# Substitutions in a nanobody against a bacterial ester cyclase

The target is a bacterial ester cyclase: MANIEENKKLARDFFEQIWNQGDESAIDKFIAENASGNDPKFGVGRQSFRIAWRAWRKAFPDIHFAVQEIIAEGDTVVTRWHLTGTHLGEYLGKQATGVKVSVDGVSIDRIENNMVTSGFDAWDSLGFREQIGLIPKI

The starting nanobody, numbered sequentially and not by an antibody scheme: QLQLVESGGGLVQAGGSMRLSCAASGSFSIGLLGWHRQAPGKQRELVAAIFVPDTDADDSVKGRFTISRDNTKNTVYLQMNSLKVEDTAVYYCARSGGFWFFFNYWGQGTQVTVSS

Backbone model:
Amino acid sequence: MANIEENKKLARDFFEQIWNQGDESAIDKFIAENASGNDPKFGVGRQSFRIAWRAWRKAFPDIHFAVQEIIAEGDTVVTRWHLTGTHLGEYLGKQATGVKVSVDGVSIDRIENNMVTSGFDAWDSLGFREQIGLIPKI
Amino acid sequence: QLQLVESGGGLVQAGGSMRLSCAASGSFSIGLLGWHRQAPGKQRELVAAIFVPDTDADDSVKGRFTISRDNTKNTVYLQMNSLKVEDTAVYYCARSGGFWFFFNYWGQGTQVTVSS
């Protein structure tokens, strides 16, 4: 049976170790090898997460997730967070701008056997892209 | 929304080369892009991924397959060299819709058949 407090701790540790501390080895501890996103039929999640994580850490070496709220029920954890970072490397073809980004988001993660097995994100990706100049402001 | 269309598959002899193309609609960057393959009776597996400018490839194809992207054509390529019969599969282009989670948008697939 999932322990809600253990699952909340796992979600906190995930953001802190993987993202805030930049510990690549933590990916193997927290993310199931075949974890899925929005379509569980196509789960190859650990490897795809690592690729994206490396790209983010390279472009935003000070990337930081400030956990604002954690709610859990059963094996599901919802984390509301605020992301900050400085655009110091190439990101999706955009050379570093030095801009400090600041956006909000929510992650919904399913945890089994102390690993994330699926997840969903909703975040201000439009605002993020506007902040670094990937798209014009509206 | 964004549509992915694969092309370039077909029949090729072992040891040969082939290049797959994936055209994406839309003018904005697509985050993580990848090529996957599915052989009959097997699960779909990631072959190579690109998050410009970084790439990675599965160990089974490292040194033989190279993923690349042409932003001016909004196209992702998979260059496949030294093909083996076990590379026979339907190859799918995909992109991530999520920031740290996984491929959410898929093309229809293109068949690659490697004969001995």
């Amino acid at each position: 049976m999932a322990n809600i407090e253990e699952n909340k701790k796992l979600a906190r540790d995930f953001f802190e170790q993987i993202w805030n501390q930049g510990d690549e080895s933590a990916i193997d501890k927290f993310i199931a090898e075949n974890a899925s996103g929005n379509d569980p039929k196509f789960g190859v999640g650990r490897q795809s997460f690592r690729i994206a994580w490396r790209a983010w850490r390279k472009a935003f070496p000070d990337i930081h997730f400030a956990v604002q709220e954690i709610i859990a029920e059963g094996d599901t954890v919802v984390t509301r967070w605020h992301l900050t970072g400085t655009h110091l490397g190439e990101y999706l073809g955009k050379q570093a701008t030095g801009v400090k980004v600041s956006v909000d988001g929510v992650s919904i993660d399913r945890i089994e056997n102390n690993m994330v097995t699926s997840g969903f994100d909703a975040w201000d990706s439009l605002g993020f892209r506007e902040q670094i100049g990937l798209i014009p402001k509206i | 929304q964004l549509q992915l269309v694969e092309s370039g598959g077909g029949l090729v002899q072992a040891g040969g080369s082939m290049r797959l193309s994936c055209a994406a609609s839309g003018s904005f960057s697509i985050g993580l892009l990848g090529w996957h393959r599915q052989a009959p009776g097997k699960q779909r597996e990631l072959v190579a991924a690109i998050f410009v400018p970084d790439t990675d490839a599965d160990d089974s194809v490292k040194g033989r397959f190279t993923i690349s992207r042409d932003n001016t054509k909004n196209t992702v390529y998979l260059q496949m060299n030294s093909l083996k019969v076990e590379d026979t599969a339907v190859y799918y282009c995909a992109r991530s819709g999520g920031f740290w989670f996984f491929f959410n948008y898929w093309g229809q697939g293109t068949q690659v058949t490697v004969s001995s």

All structures and effects here are computed from models of the binding interface, and none is measured.

Trial 1. What follows from changing the binder's phenylalanine 51 to leucine, in CDR2? Prediction: The variant binds more weakly. Phe51 rests against target Ala52, Ala55, Tyr91 and Leu92, whereas the leucine variant has no reliable modelled placement. This largely nonpolar patch may need the breadth of an aromatic ring.

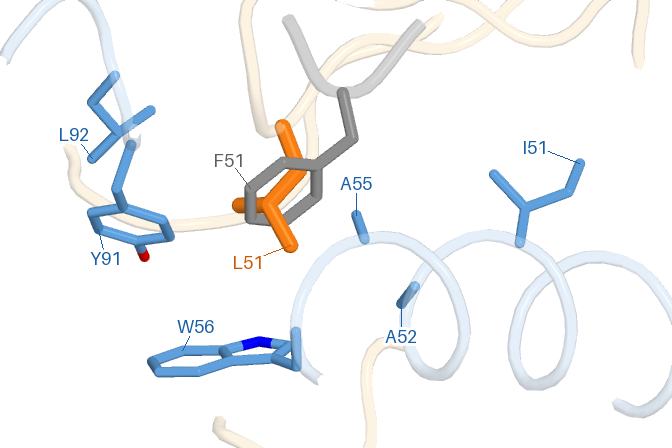
Phenylalanine 51 to leucine, with the old side chain gray, the new one orange, and target residues including Ala52, Ala55, Tyr91 and Leu92 blue. Each close-up shows one of several predicted models, with close polar atoms joined by dashes; the discussion ignores those that don't recur across predictions.

Trial 2. What about phenylalanine 51 to valine? Prediction: Computed affinity is lower. Again no dependable complex emerges. Valine is probably too short to span the target's helix and loop as the ring does.

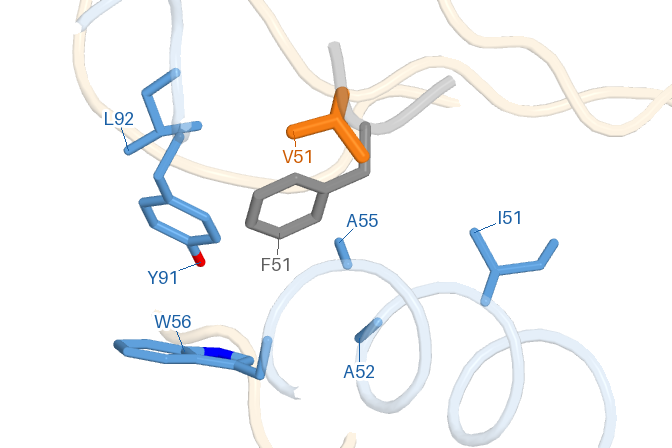
Phenylalanine 51 to valine, beside target Ala52, Ala55, Tyr91 and Leu92.

Trial 3. How does phenylalanine 51 to isoleucine fare alongside phenylalanine 99 to glutamine and phenylalanine 102 to asparagine in CDR3? Prediction: The modelled interaction gets much weaker. Binder Phe99 lies against target Trp56, Phe65, Leu83 and Trp123, and binder Phe102 against target Ala35, Ser36, Gly37 and Gly45. The variant cannot be placed with confidence. Lost aromatic packing is a plausible cause, but no single substitution can be blamed.

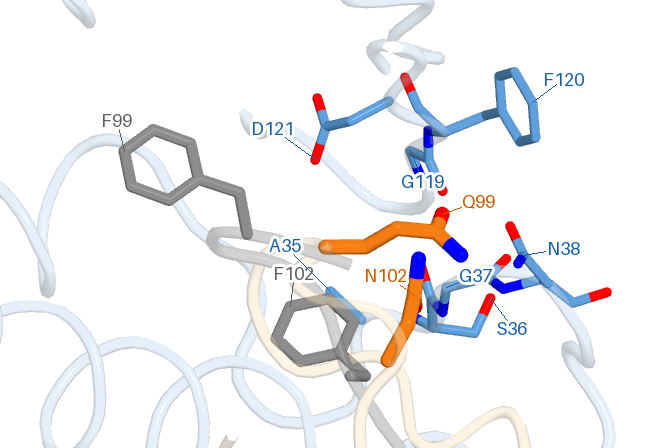
Phenylalanine 102 to asparagine and phenylalanine 99 to glutamine, overlaid on the earlier pose near target Ala35, Ser36, Gly37 and Asp121.

Trial 4. What does phenylalanine 28 to leucine do in CDR1? Prediction: Expected affinity is about the same. Neither side chain holds a contact with the target, although binder Trp100 loses its hydrogen bond to target Asp121. The substitution is not kept.

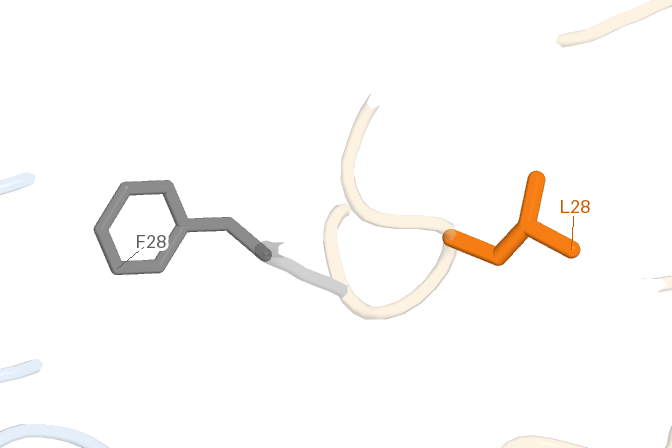
Phenylalanine 28 to leucine, with the old binder overlaid on the new pose and no target residue near enough to draw.

Trial 5. How does phenylalanine 99 to arginine affect binding? Prediction: It is expected to reduce affinity. The variant's position on the target is uncertain, but a charged side chain probably suits the hydrophobic cluster of target Trp56, Phe65, Leu83 and Trp123 poorly.

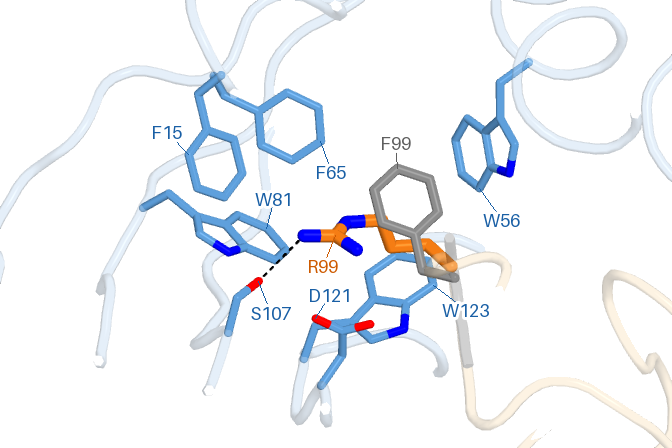
Phenylalanine 99 to arginine, among target Trp56, Phe65, Trp81 and Trp123.

Trial 6. What comes of valine 52 to histidine in CDR2? Prediction: The modelled interaction is essentially unchanged. Valine grazes target Leu92 and Gly93, while histidine settles against Leu92 with no evident benefit. Valine stays.

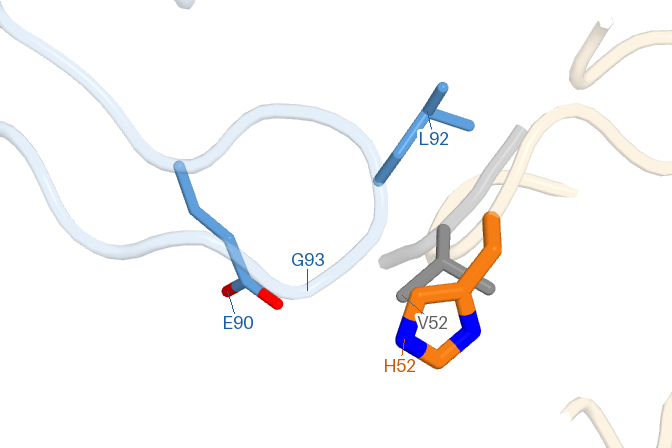
Valine 52 to histidine, near target Glu90, Leu92 and Gly93.

Trial 7. What is the effect of proline 53 to arginine, also in CDR2? Prediction: The computed effect is negative. Pro53 sits against target Glu90. Arginine could in principle pair with that acid, yet no trustworthy complex results. Proline's rigid ring may be holding CDR2 in shape.

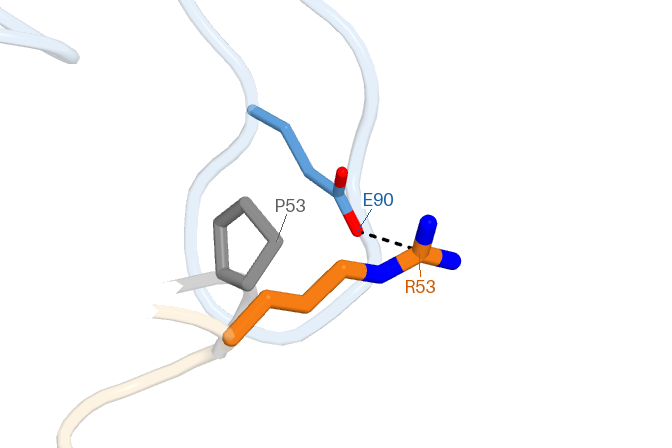
Proline 53 to arginine, beside target Glu90.

Trial 8. What happens with phenylalanine 51 to arginine, valine 52 to tryptophan and phenylalanine 102 to tyrosine together? Prediction: Modelled affinity is far lower. Without a reliable placement, the new contacts are unknown. Losing Phe51 is costly in trials 1 and 2 and may be here too, but the effects cannot be separated.

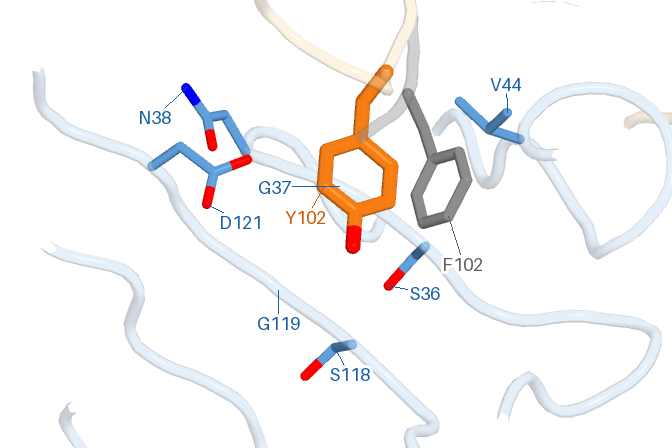
Phenylalanine 102 to tyrosine, near target Ser36, Gly37, Asn38 and Gly119.

Trial 9. How does the design respond to aspartate 54 to valine in CDR2? Prediction: It is expected to bind more tightly. Aspartate forms a salt bridge with target Lys58, while valine leans on target Arg54 and Ala55. Binder Trp100 also gains contact with target Phe120 and loses its hydrogen bond to Asp121. Compact nonpolar packing on this helix may be worth more than the ion pair. This becomes the best design so far.

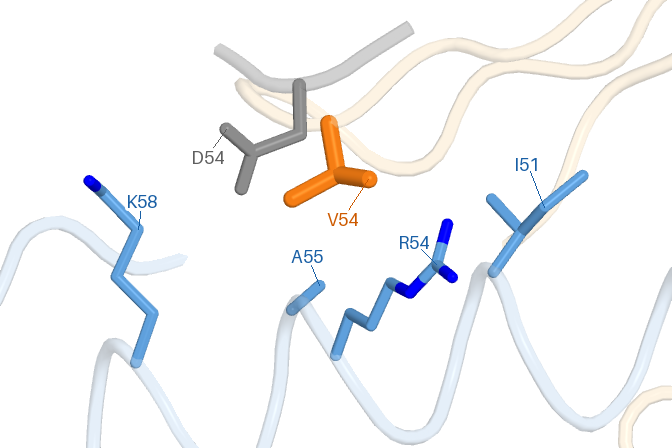
Aspartate 54 to valine, beside target Arg54, Ala55 and Lys58.

Trial 10. What results from serine 29 to isoleucine in CDR1, with glycine 98 to glutamate and tryptophan 100 to phenylalanine in CDR3? Prediction: Computed affinity is higher. Ser29 has no lasting contact, but Ile29 meets target Leu92 and Leu134, and its backbone hydrogen-bonds to target Arg129. Where Gly98 only brushes target Asp121, Glu98 forms a salt bridge with Arg129. Phe100 keeps most of tryptophan's target neighbours, trading Phe49 for Ser107 and losing a hydrogen bond to Asp109, while binder Phe99 parts from target Trp19. Added packing and charge pairing may outweigh these losses, though no substitution is tested alone. All three carry forward.

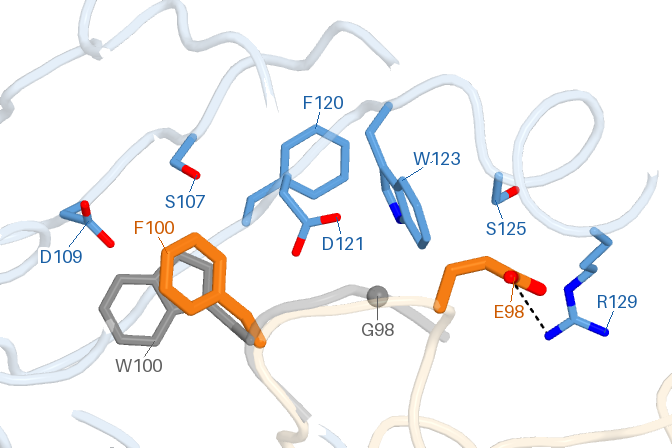
Tryptophan 100 to phenylalanine and glycine 98 to glutamate, with target Asp109, Phe120, Asp121 and Arg129.

Trial 11. What do isoleucine 29 to leucine, isoleucine 30 to leucine and valine 54 to phenylalanine do together? Prediction: They are expected to reduce affinity sharply. Leu29 loses the contacts of Ile29, although Leu30 now engages target Leu92 and Arg129, and Phe54 reaches target Lys58 as well as Arg54 and Ala55. Binder Val52 loses its backbone hydrogen bond with target Leu92, and binder Pro53 leaves target Glu90. A disturbed fit in either CDR1 or CDR2 could be responsible.

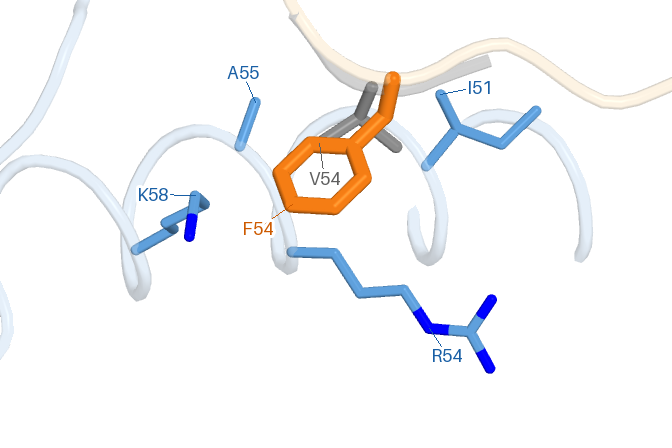
Valine 54 to phenylalanine, beside target Arg54, Ala55 and Lys58.

Trial 12. How does proline 53 to tyrosine fare? Prediction: The modelled interaction gets far weaker. Proline's contact with target Glu90 gives way to an uncertain complex. As with arginine, the loop may miss proline's backbone constraint.

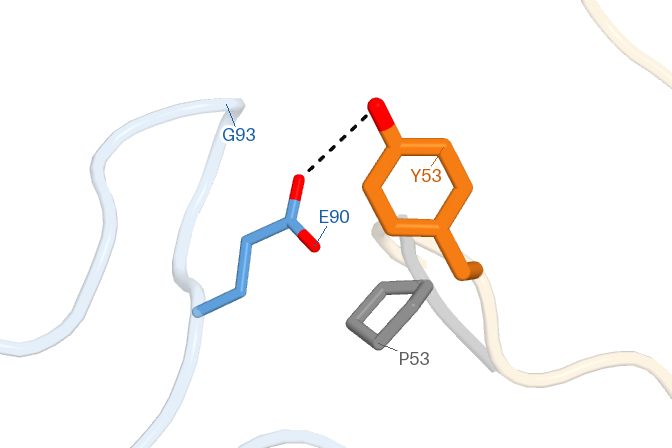
Proline 53 to tyrosine, near target Glu90 and Gly93.

Trial 13. What does glycine 31 to tyrosine bring to CDR1? Prediction: Expected affinity is lower. Glycine skims target Leu92, and tyrosine finds no stable partner. Binder Ile30 gains contact with target Leu92 and Arg129, but Arg129 loses its hydrogen bond and salt bridge to binder Ile29 and Glu98. The added bulk probably displaces its neighbours.

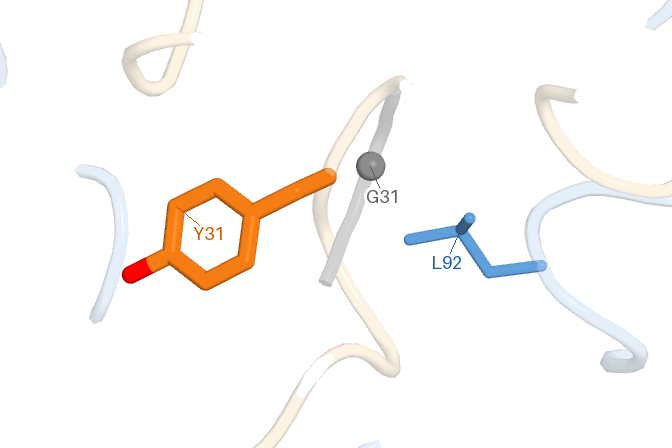
Glycine 31 to tyrosine, near target Leu92.

Trial 14. And leucine 32 to phenylalanine, next along CDR1? Prediction: The computed effect is negative. Both side chains touch target Ser48 and Ile51. Binder Glu98 gains a backbone hydrogen bond to target Trp56, but binder Phe101 loses one to Ser48, and framework Leu46 leaves target Gln47. The larger ring may unsettle the fit along this helix.

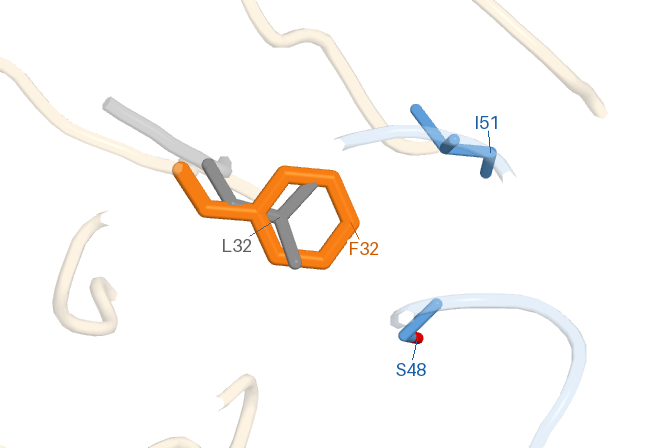
Leucine 32 to phenylalanine, against target Ser48 and Ile51.

Trial 15. What follows from proline 53 to serine? Prediction: The variant is expected to bind much more weakly. No convincing placement is found. Since serine is small, excess bulk alone cannot explain the results at this position, which points again to proline's shape.

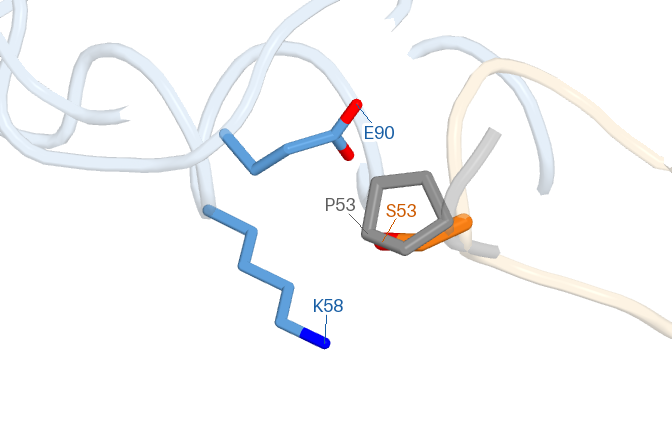
Proline 53 to serine, near target Lys58 and Glu90.

Trial 16. How does proline 53 to arginine behave in the best design so far, with the substitutions from trials 9 and 10 present? Prediction: Modelled affinity is far lower. As in trial 7, the complex is too uncertain to show any pairing with target Glu90.

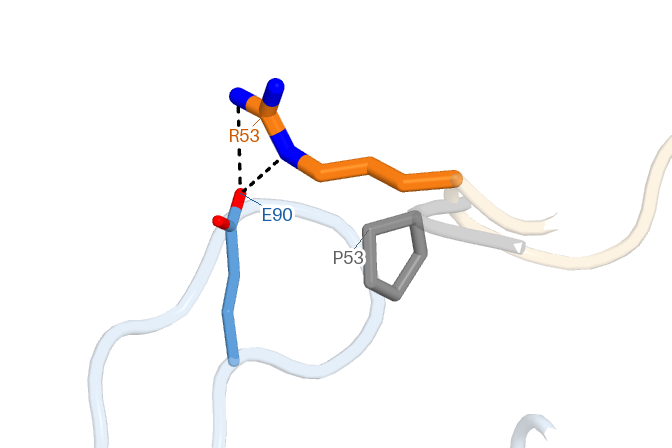
Proline 53 to arginine, with target Glu90.

Trial 17. What is the effect of valine 54 to threonine? Prediction: The computed effect is strongly negative. Valine's packing with target Arg54 and Ala55 dwindles to glancing contact with Ile51 and Ala55. Binder Ile29 loses its hydrogen bond to target Arg129, and new ones to target Ser125 and Asn38 apparently do not compensate. Threonine resembles valine in shape, so its hydroxyl is the likely liability.

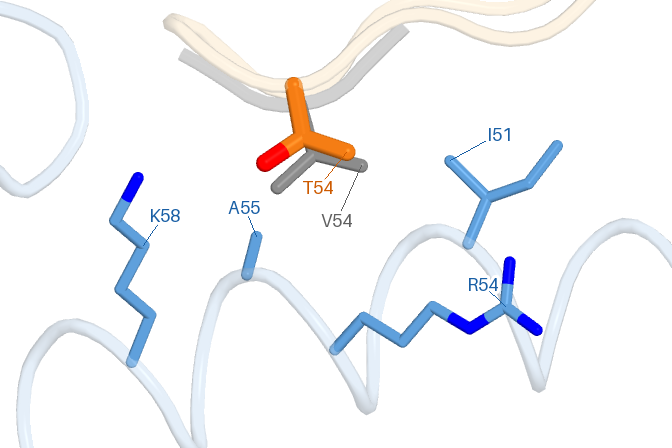
Valine 54 to threonine, beside target Ile51, Arg54 and Ala55.

Trial 18. What does phenylalanine 102 to serine do? Prediction: It is expected to enhance affinity. The ring lies against target Ala35, Gly45, Ser118 and Gly119, whereas serine hydrogen-bonds to the backbone of target Asp121, and the binder shifts. Binder Asp56 gains a salt bridge with target Arg54, and binder Glu98 gains hydrogen bonds to target Trp56 and Tyr91. Binder Ile29, Leu46 and Phe100 lose links to target Arg129, Val44 and Asp109, respectively. The benefit may owe as much to this reseating as to serine's own bond. The substitution is kept.

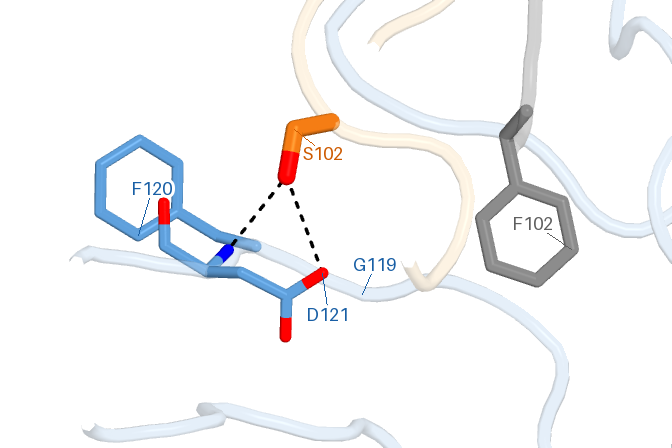
Phenylalanine 102 to serine, with the old binder overlaid on the new pose near target Gly119, Phe120 and Asp121.

The best design overall is that of trial 18: QLQLVESGGGLVQAGGSMRLSCAASGSFIIGLLGWHRQAPGKQRELVAAIFVPVTDADDSVKGRFTISRDNTKNTVYLQMNSLKVEDTAVYYCARSGEFFFSFNYWGQGTQVTVSS

It carries serine 29 to isoleucine, aspartate 54 to valine, glycine 98 to glutamate, tryptophan 100 to phenylalanine and phenylalanine 102 to serine. It is predicted to bind far more tightly than the start, with moderate confidence in the modelled interface.

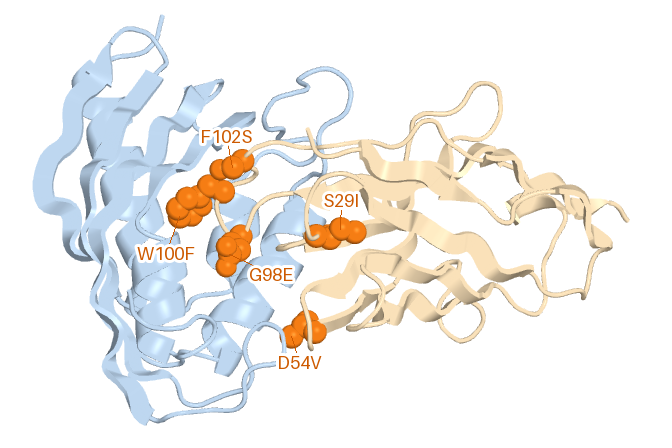
The whole final complex, with the target pale blue, the binder pale orange and side chains that differ from the start as orange spheres.

Against this target, the predictions favor aromatic anchors on the binder: Phe51 across target Ala52, Ala55, Tyr91 and Leu92, and Phe99 among target Trp56, Phe65, Leu83 and Trp123. They also favor proline at binder position 53, a compact nonpolar side chain at 54 and a small hydrogen-bonding one at 102. Binder Ile29, Glu98 and Phe100 are supported only as a set, with Glu98 pairing with target Arg129 in the final model. The predictions disfavor smaller aliphatic residues at binder position 51, arginine at 99, polar residues at 54, added aromatic bulk at 31 or 32, and every tested replacement of Pro53.